Nanobody design against a DUF488 domain-containing protein

This site on a DUF488 domain-containing protein from Pseudomonadota poses a problem of mixed chemistry. A binder has to accommodate closely spaced acidic and basic side chains, an exposed strand edge and a hydrophobic patch. Every structure and binding outcome here is computed, not measured.

Target sequence: MIDTLYTTGGYGYSQNTFFDRLEANGVDALVDIRQRRGMRGRQYSFLNSTALQAELLGRGIAYLYLKELSPTTAVRDAQKRQDLSSGVAKRKREILSCEFIAAYSENVLVNLNPEDVWAKILSYKRPCFFCVEAAERACHRSLVTDWLTNYRQTPVIHIQGR

Starting nanobody: QVQLVESGGGSVQPGESLRLSCQASGRTVSELSVAWYRQAPGKQRELVARIKTGGSTEYGDSAWGRFTISRDNTRNTVYLQMTSLNVEDTAVYYCNGHGFMIGGRWYLAEYWGRGTQVTVSS

In silico complex, binder last:
Amino acid sequence: MIDTLYTTGGYGYSQNTFFDRLEANGVDALVDIRQRRGMRGRQYSFLNSTALQAELLGRGIAYLYLKELSPTTAVRDAQKRQDLSSGVAKRKREILSCEFIAAYSENVLVNLNPEDVWAKILSYKRPCFFCVEAAERACHRSLVTDWLTNYRQTPVIHIQGR
Amino acid sequence: QVQLVESGGGSVQPGESLRLSCQASGRTVSELSVAWYRQAPGKQRELVARIKTGGSTEYGDSAWGRFTISRDNTRNTVYLQMTSLNVEDTAVYYCNGHGFMIGGRWYLAEYWGRGTQVTVSS
Repeated sequence: MIDTLYTTGGYGYSQNTFFDRLEANGVDALVDIRQRRGMRGRQYSFLNSTALQAELLGRGIAYLYLKELSPTTAVRDAQKRQDLSSGVAKRKREILSCEFIAAYSENVLVNLNPEDVWAKILSYKRPCFFCVEAAERACHRSLVTDWLTNYRQTPVIHIQGR
Repeated sequence: QVQLVESGGGSVQPGESLRLSCQASGRTVSELSVAWYRQAPGKQRELVARIKTGGSTEYGDSAWGRFTISRDNTRNTVYLQMTSLNVEDTAVYYCNGHGFMIGGRWYLAEYWGRGTQVTVSS
């Protein structure tokens, strides 16, 4: 029985602080909604799919991959063009572009039924939606929780770095 | 056009309460997703609370359980009721609004207030 939806980013965390914050909030499932689950370099290698799943298992946190909630390549390209034109690096982005929001809604969410997504997370008490951007408004995780809570009102808590 | 003006900041002792106000002009607050953010010196700006156009609320994990966001449409104002304040709550608190632009459902329109200082010290 779900009592709260959580979100988290990845940028700005160390490995220990990322997982410690999940535990401190009582998160019992991490719902990965990334299109690609690999990270370049050592700084965020703990977010690579294999490493992430291993650490979650060791902490008793379930892992779900809901790729159907990930942005398509065209949707991601819209955000990339906006980032380049404004001079903002992906890791520093604070808000999604209007083009991304429209494209994600029209190409991803319109094709999904929120009841089906709720059914996949229903066995968890505090599922947490994950994508890498530091700010909750900088990635689609906030669009997912808006979409879900518009269907069924549920408290949302955003876990924030530091 | 749209303006957001914060008030209610000040100095308080740990354990005390404070209510911040964000008054909107140029648009009704029910048409905006209104949030409180805060930024302490040397730290990143973080979400405190948000009230969306439909009335549902969201919280940052540091505020959950202690702070309450609410909206008064007749005063065109969003409030942040803060209780059980501690020194880590010392920050500038900013009101933020997101609105859809005319002709679409876009989050392009973003409005920030100038901020109000909250200081918690013994």

Numbering is sequential along each chain and follows no antibody scheme. Substitutions are always in the binder, and each trial is compared with the baseline, the best design up to that point.

Trial 1. Trp106Tyr and Tyr107Leu alter CDR3, where the tryptophan has no steady contact and the tyrosine grazes target Cys98. In a word, predicted binding is worse. No reliable complex emerges, which such sparse original contacts do not explain.

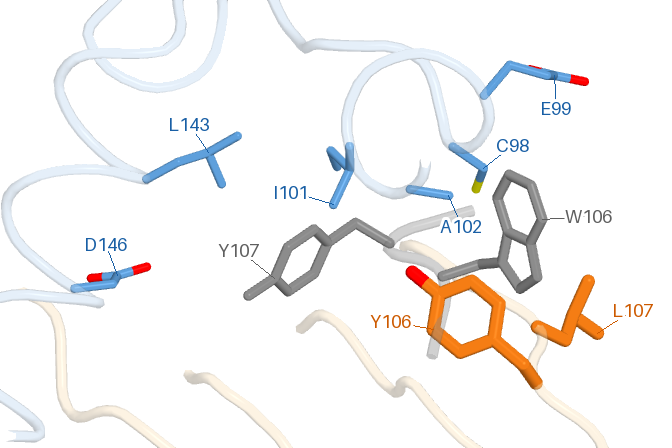
Trp106Tyr and Tyr107Leu on the earlier pose near target Cys98 and Ile101, with old side chains gray, new ones orange and target residues blue. Each close-up shows one of several predicted models, with close polar atoms joined by dashes; the text follows the consensus of the predictions, so the two can differ.

Trial 2. Glu58Leu replaces a CDR2 glutamate that lies against target Val156 and His158 and hydrogen-bonds to the histidine, close to the like-charged target Asp146. The binder is expected to bind less tightly, and its placement becomes uncertain. Leucine removes the possible repulsion but cannot hydrogen-bond, apparently a poor trade.

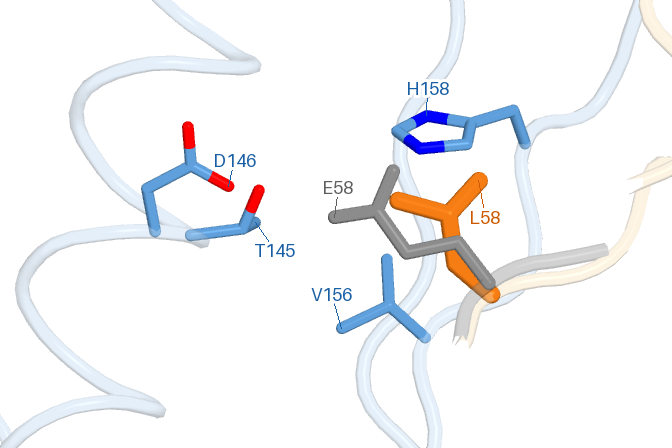
Glu58Leu on the earlier pose, beside target Asp146, Val156 and His158.

Trial 3. Glu58Asp shortens the same side chain while keeping its charge. The takeaway is that predicted binding deteriorates. With no dependable pose, the likely lesson is that charge alone is insufficient: aspartate may fall short of target His158.

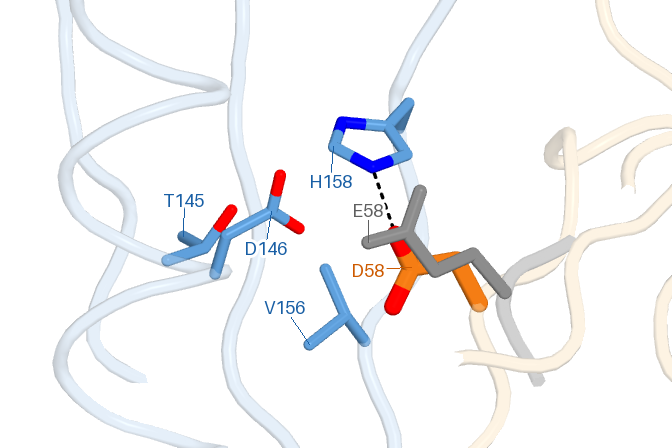
Glu58Asp beside target Asp146, Val156 and His158.

Trial 4. Arg50Tyr and Tyr59Arg change CDR2. Arg50 forms a salt bridge with target Glu136 and rests against target Arg137 despite their shared charge, while Tyr59 pairs backbone to backbone with target Val156 and His158. The computed verdict is detrimental, and no convincing complex forms. Losing the salt bridge is a plausible cause, though neither substitution is isolated.

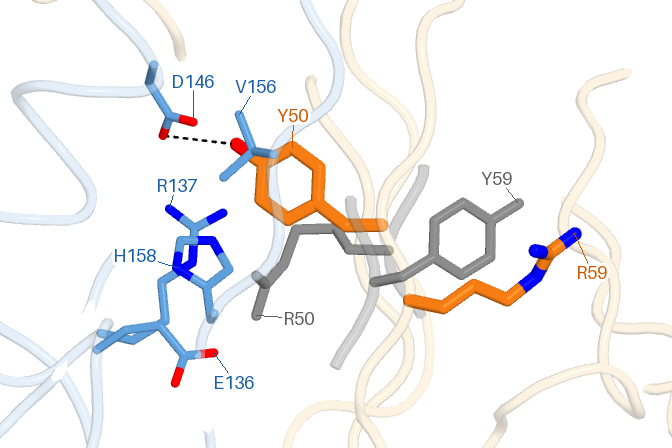
Arg50Tyr and Tyr59Arg near target Glu136, Arg137, Val156 and His158.

Trial 5. His98Tyr replaces a CDR3 histidine that both touches and hydrogen-bonds to target Arg137. Predicted binding improves greatly, and this becomes the baseline. Tyrosine keeps the packing without the hydrogen bond, so its larger aromatic ring may simply suit the arginine better. Elsewhere, binder Glu46 gains a salt bridge to target Arg162, binder Asp61 a hydrogen bond to target Asn25, and binder Trp64 contact with target Pro155.

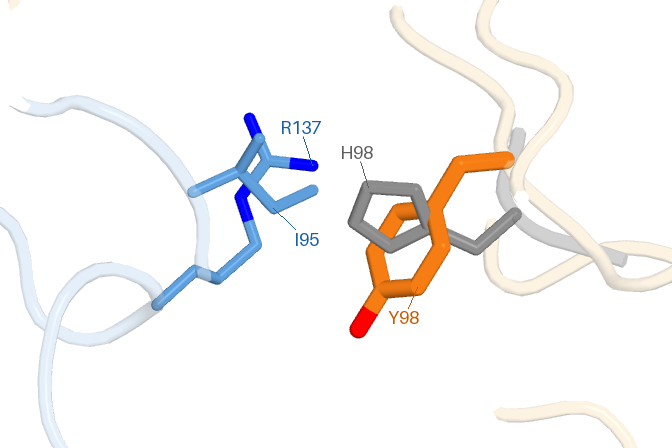
His98Tyr beside target Ile95 and Arg137.

Trial 6. Arg50Tyr removes the salt bridge to target Glu136, and Tyr107Phe trims a residue that only brushes target Cys98. In short, predicted binding is far worse, with no trustworthy pose. Arg50 has more contacts to lose and is the likelier cause.

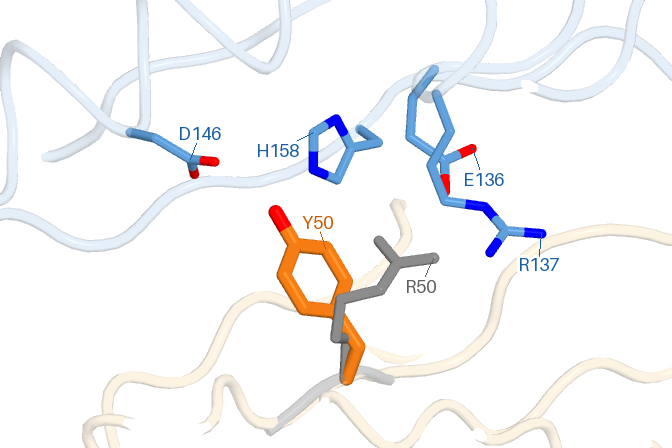
Arg50Tyr on the earlier pose, near target Glu136 and Arg137.

Trial 7. Thr57Ser in CDR2 and Phe100Tyr in CDR3 change residues that lightly touch target Val156 and Ile101, respectively. The binder is expected to bind more tightly, and both substitutions carry forward. Ser57 has no steady contact, whereas Tyr100 hydrogen-bonds to the backbone of target Leu96 and sits against target Cys98 and Ile101. Binder Trp106 also reaches target Cys98, while binder Leu47 loses contact with target Glu136. The new hydroxyl may anchor the ring on this patch, although the two substitutions are not separated.

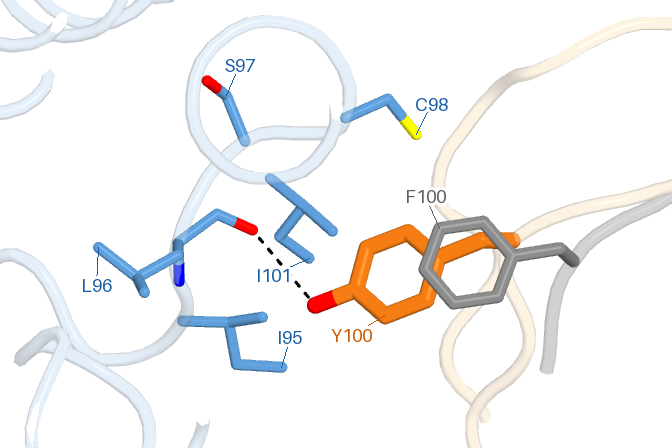
Phe100Tyr beside target Leu96, Cys98 and Ile101.

Trial 8. Lys52Gln neutralizes a CDR2 lysine salt-bridged to target Asp146, and Tyr100Phe removes the hydroxyl bonded to target Leu96. Here predicted binding deteriorates sharply, and the pose is unresolved. Earlier baselines dock with Phe100, which casts suspicion on the lost lysine charge.

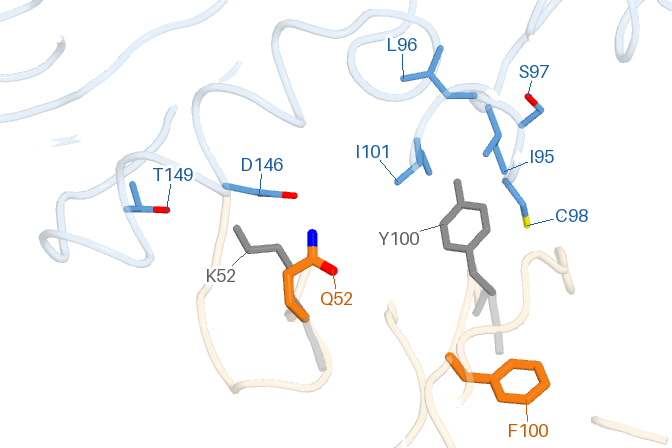
Lys52Gln and Tyr100Phe on the earlier pose, near target Asp146, Leu96 and Ile101.

Trial 9. Arg50Tyr comes with Asn96Ser, which shortens a CDR3 residue hydrogen-bonded to target Arg137. The modelled effect is strongly detrimental, leaving no credible docking. Disturbing the partners of both target Glu136 and Arg137 probably leaves this charged pair poorly matched.

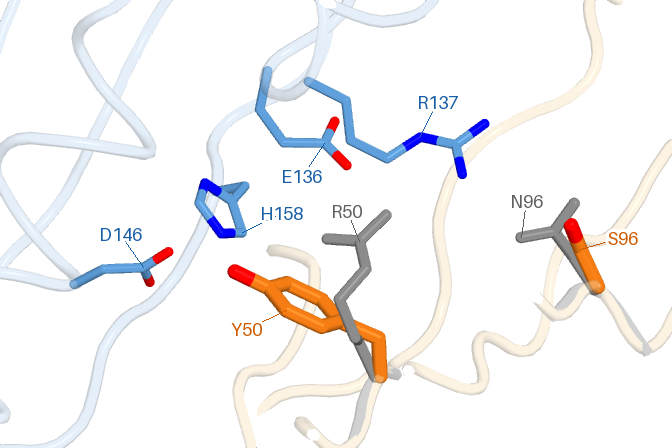
Arg50Tyr and Asn96Ser on the earlier pose, near target Glu136 and Arg137.

Trial 10. Tyr100Ile replaces the ring that contacts target Leu96, Cys98 and Ile101, and Leu108Trp enlarges a CDR3 residue resting on target Ile95. Predicted binding suffers. Trp108 touches target Ile95 and Cys98, but Ile100 makes no lasting contact. Binder Trp106 leaves target Cys98, and the bridge from binder Glu46 to target Arg162 disappears. Extra bulk at 108 seems not to make up for these losses.

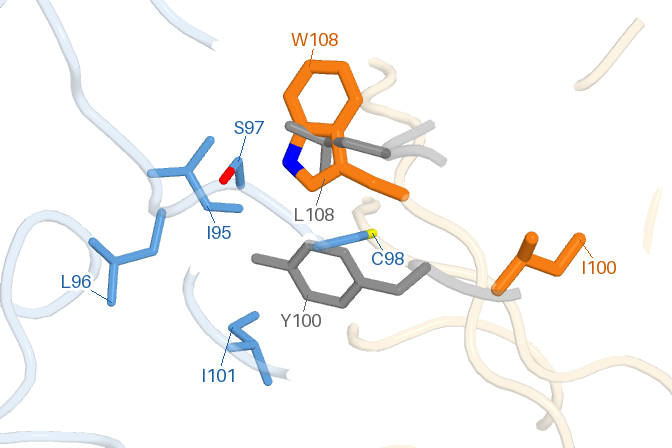
Tyr100Ile and Leu108Trp beside target Ile95, Leu96, Cys98 and Ile101.

Trial 11. Glu58Asp and Asn96Gly cut back the hydrogen-bonding partners of target His158 and Arg137. Put briefly, predicted binding is much worse, without a reliable placement. Asp58 is already unfavorable alone, so glycine's share is unclear.

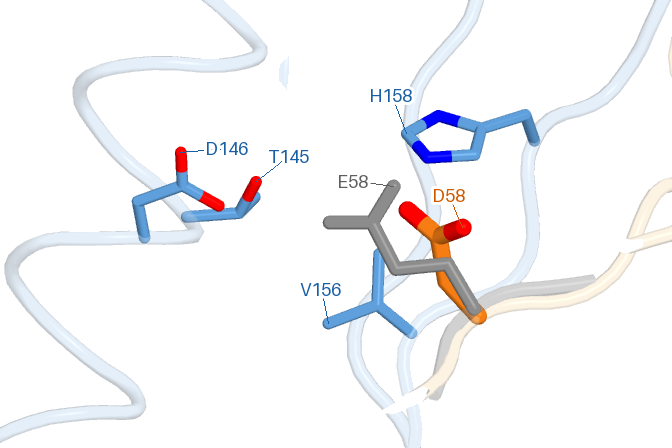
Glu58Asp on the earlier pose, beside target Asp146, Val156 and His158.

Trial 12. Arg50Lys and Lys52Gln alter the salt-bridge partners of target Glu136 and Asp146. The binder is expected to bind far less tightly, and no clear pose remains. Lysine keeps the charge at 50 but lacks arginine's reach and flat guanidinium group, while glutamine at 52 is neutral. Either could be responsible.

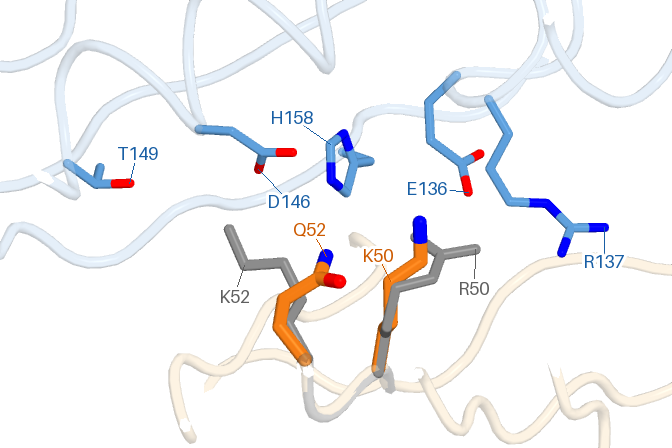
Arg50Lys and Lys52Gln on the earlier pose, near target Glu136, Arg137 and Asp146.

Trial 13. Gly99Asp and Tyr107Thr change a CDR3 glycine with no steady contact and the tyrosine skimming target Cys98. The upshot is that predicted binding improves, and both join the baseline. Neither new residue adds a contact. Instead, binder Tyr100 reaches target Ile95, binder Trp106 reaches target Ile101, and binder Leu47 regains target Glu136. The pair may shape the loop so that its aromatic residues fit better.

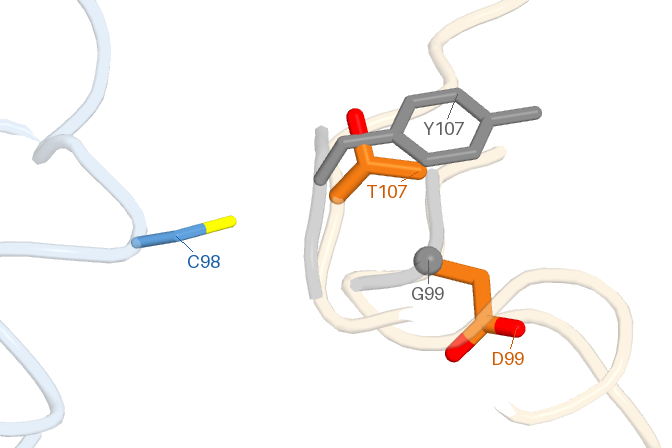
Gly99Asp and Tyr107Thr with target Cys98.

Trial 14. Glu58Asn replaces the partner of target His158, and Asn96Asp adds charge to a residue now only just touching target Arg137. The computed verdict is heavily detrimental, with no settled pose. An acid near arginine looks attractive, but any benefit may be masked by the shorter, neutral residue at 58.

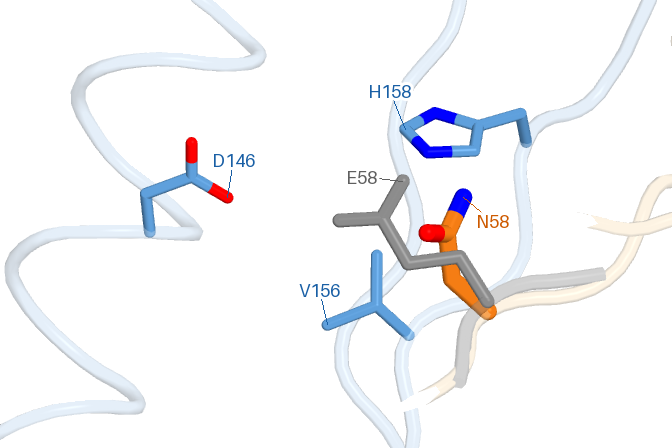
Glu58Asn on the earlier pose, beside target Asp146, Val156 and His158.

Trial 15. Glu58Gln keeps the length of the side chain bonded to target His158 but removes its charge. Predicted binding suffers badly, and the binder has no dependable placement. Together with the aspartate result, this suggests the position needs both reach and a carboxylate, despite the nearby target Asp146.

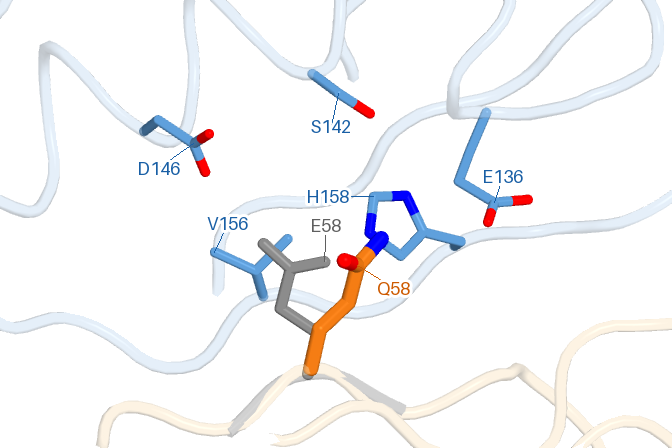
Glu58Gln on the earlier pose, near target Asp146, Val156 and His158.

Trial 16. Tyr59Phe removes the hydroxyl from a residue whose backbone pairs with target Val156 and His158. The predicted effect is neutral, so the baseline keeps tyrosine. Phenylalanine preserves those hydrogen bonds and adds contact with target Ile157. The hydroxyl seems dispensable, as fits an interaction made through the main chain.

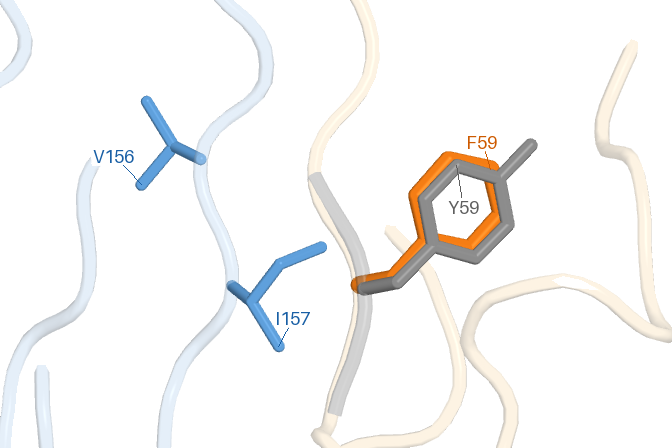
Tyr59Phe beside target Val156 and Ile157.

Trial 17. Lys52Phe and Tyr100Phe remove the salt bridge to target Asp146 and the hydrogen bond to target Leu96. The binder is expected to bind much less tightly, and no convincing complex appears. A nonpolar ring is probably a poor neighbor for aspartate, but the lost hydroxyl may also contribute.

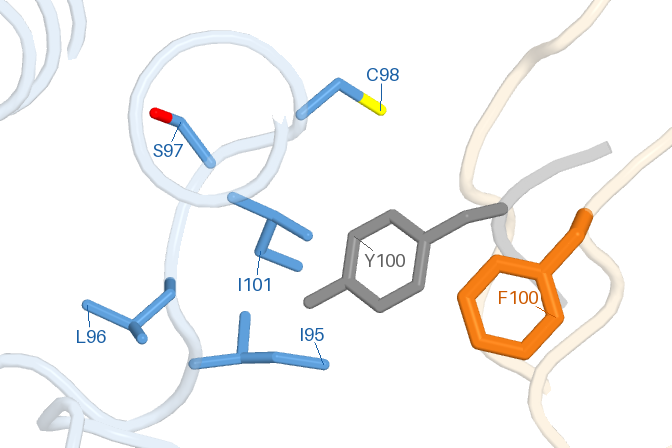
Tyr100Phe on the earlier pose, beside target Ile95, Leu96, Cys98 and Ile101.

Trial 18. Arg50Asn replaces the partner of target Glu136, and Tyr100Leu replaces the ring spanning target Ile95, Leu96, Cys98 and Ile101. Predicted binding deteriorates steeply. Asn50 has no steady contact and Leu100 retains only target Ile101, although binder Asn96 recovers its hydrogen bond to target Arg137. Both replacements appear too small to do their predecessors' work.

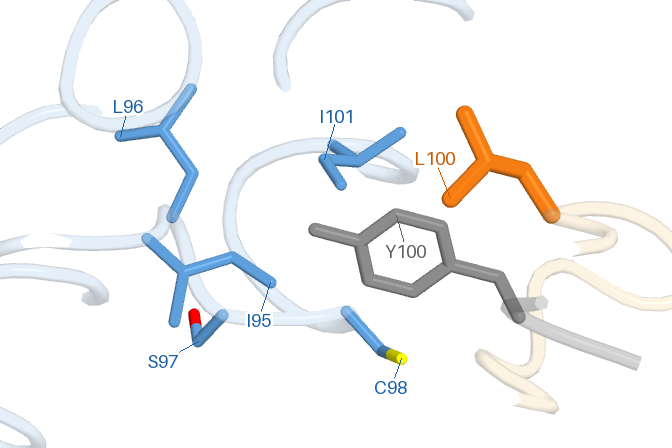
Tyr100Leu beside target Ile95, Leu96, Cys98 and Ile101.

The best design is the one from trial 13, carrying Thr57Ser, His98Tyr, Gly99Asp, Phe100Tyr and Tyr107Thr. It is predicted to bind far better than the start, with a confidently modelled interface.

Final nanobody: QVQLVESGGGSVQPGESLRLSCQASGRTVSELSVAWYRQAPGKQRELVARIKTGGSSEYGDSAWGRFTISRDNTRNTVYLQMTSLNVEDTAVYYCNGYDYMIGGRWTLAEYWGRGTQVTVSS

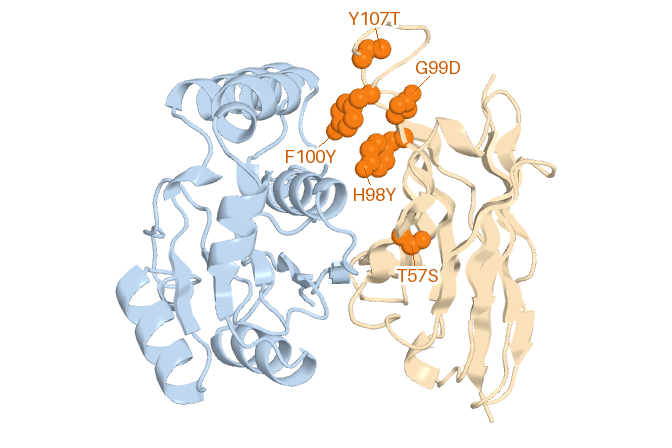
The final complex, with the target pale blue, the binder pale orange and side chains that differ from the start as orange spheres.

The predictions favor a binder that matches this target's charges precisely. Glu58 belongs against target His158, where leucine, aspartate and glutamine each lower predicted binding. Arg50 and Lys52 supply positive partners for target Glu136 and Asp146, though both are tested only alongside other substitutions. Target Arg137 is best served by the ring of binder Tyr98, with binder Tyr37 and Glu110 as polar partners. Binder residues 59 and 61 pair with the target strand through their backbones, and 59 accepts either tyrosine or phenylalanine. Framework Glu46 and Asp61 form salt bridges to target Arg162 and Arg21.

On the hydrophobic patch around target Ile95, Cys98 and Ile101, the models favor Tyr100, whose hydroxyl reaches the target backbone, supported by Trp106 and Leu108. The Asp99 and Thr107 pair appears to help indirectly. They argue against shortening or neutralizing the charged CDR2 residues, and against exchanging Tyr100 for an aliphatic side chain.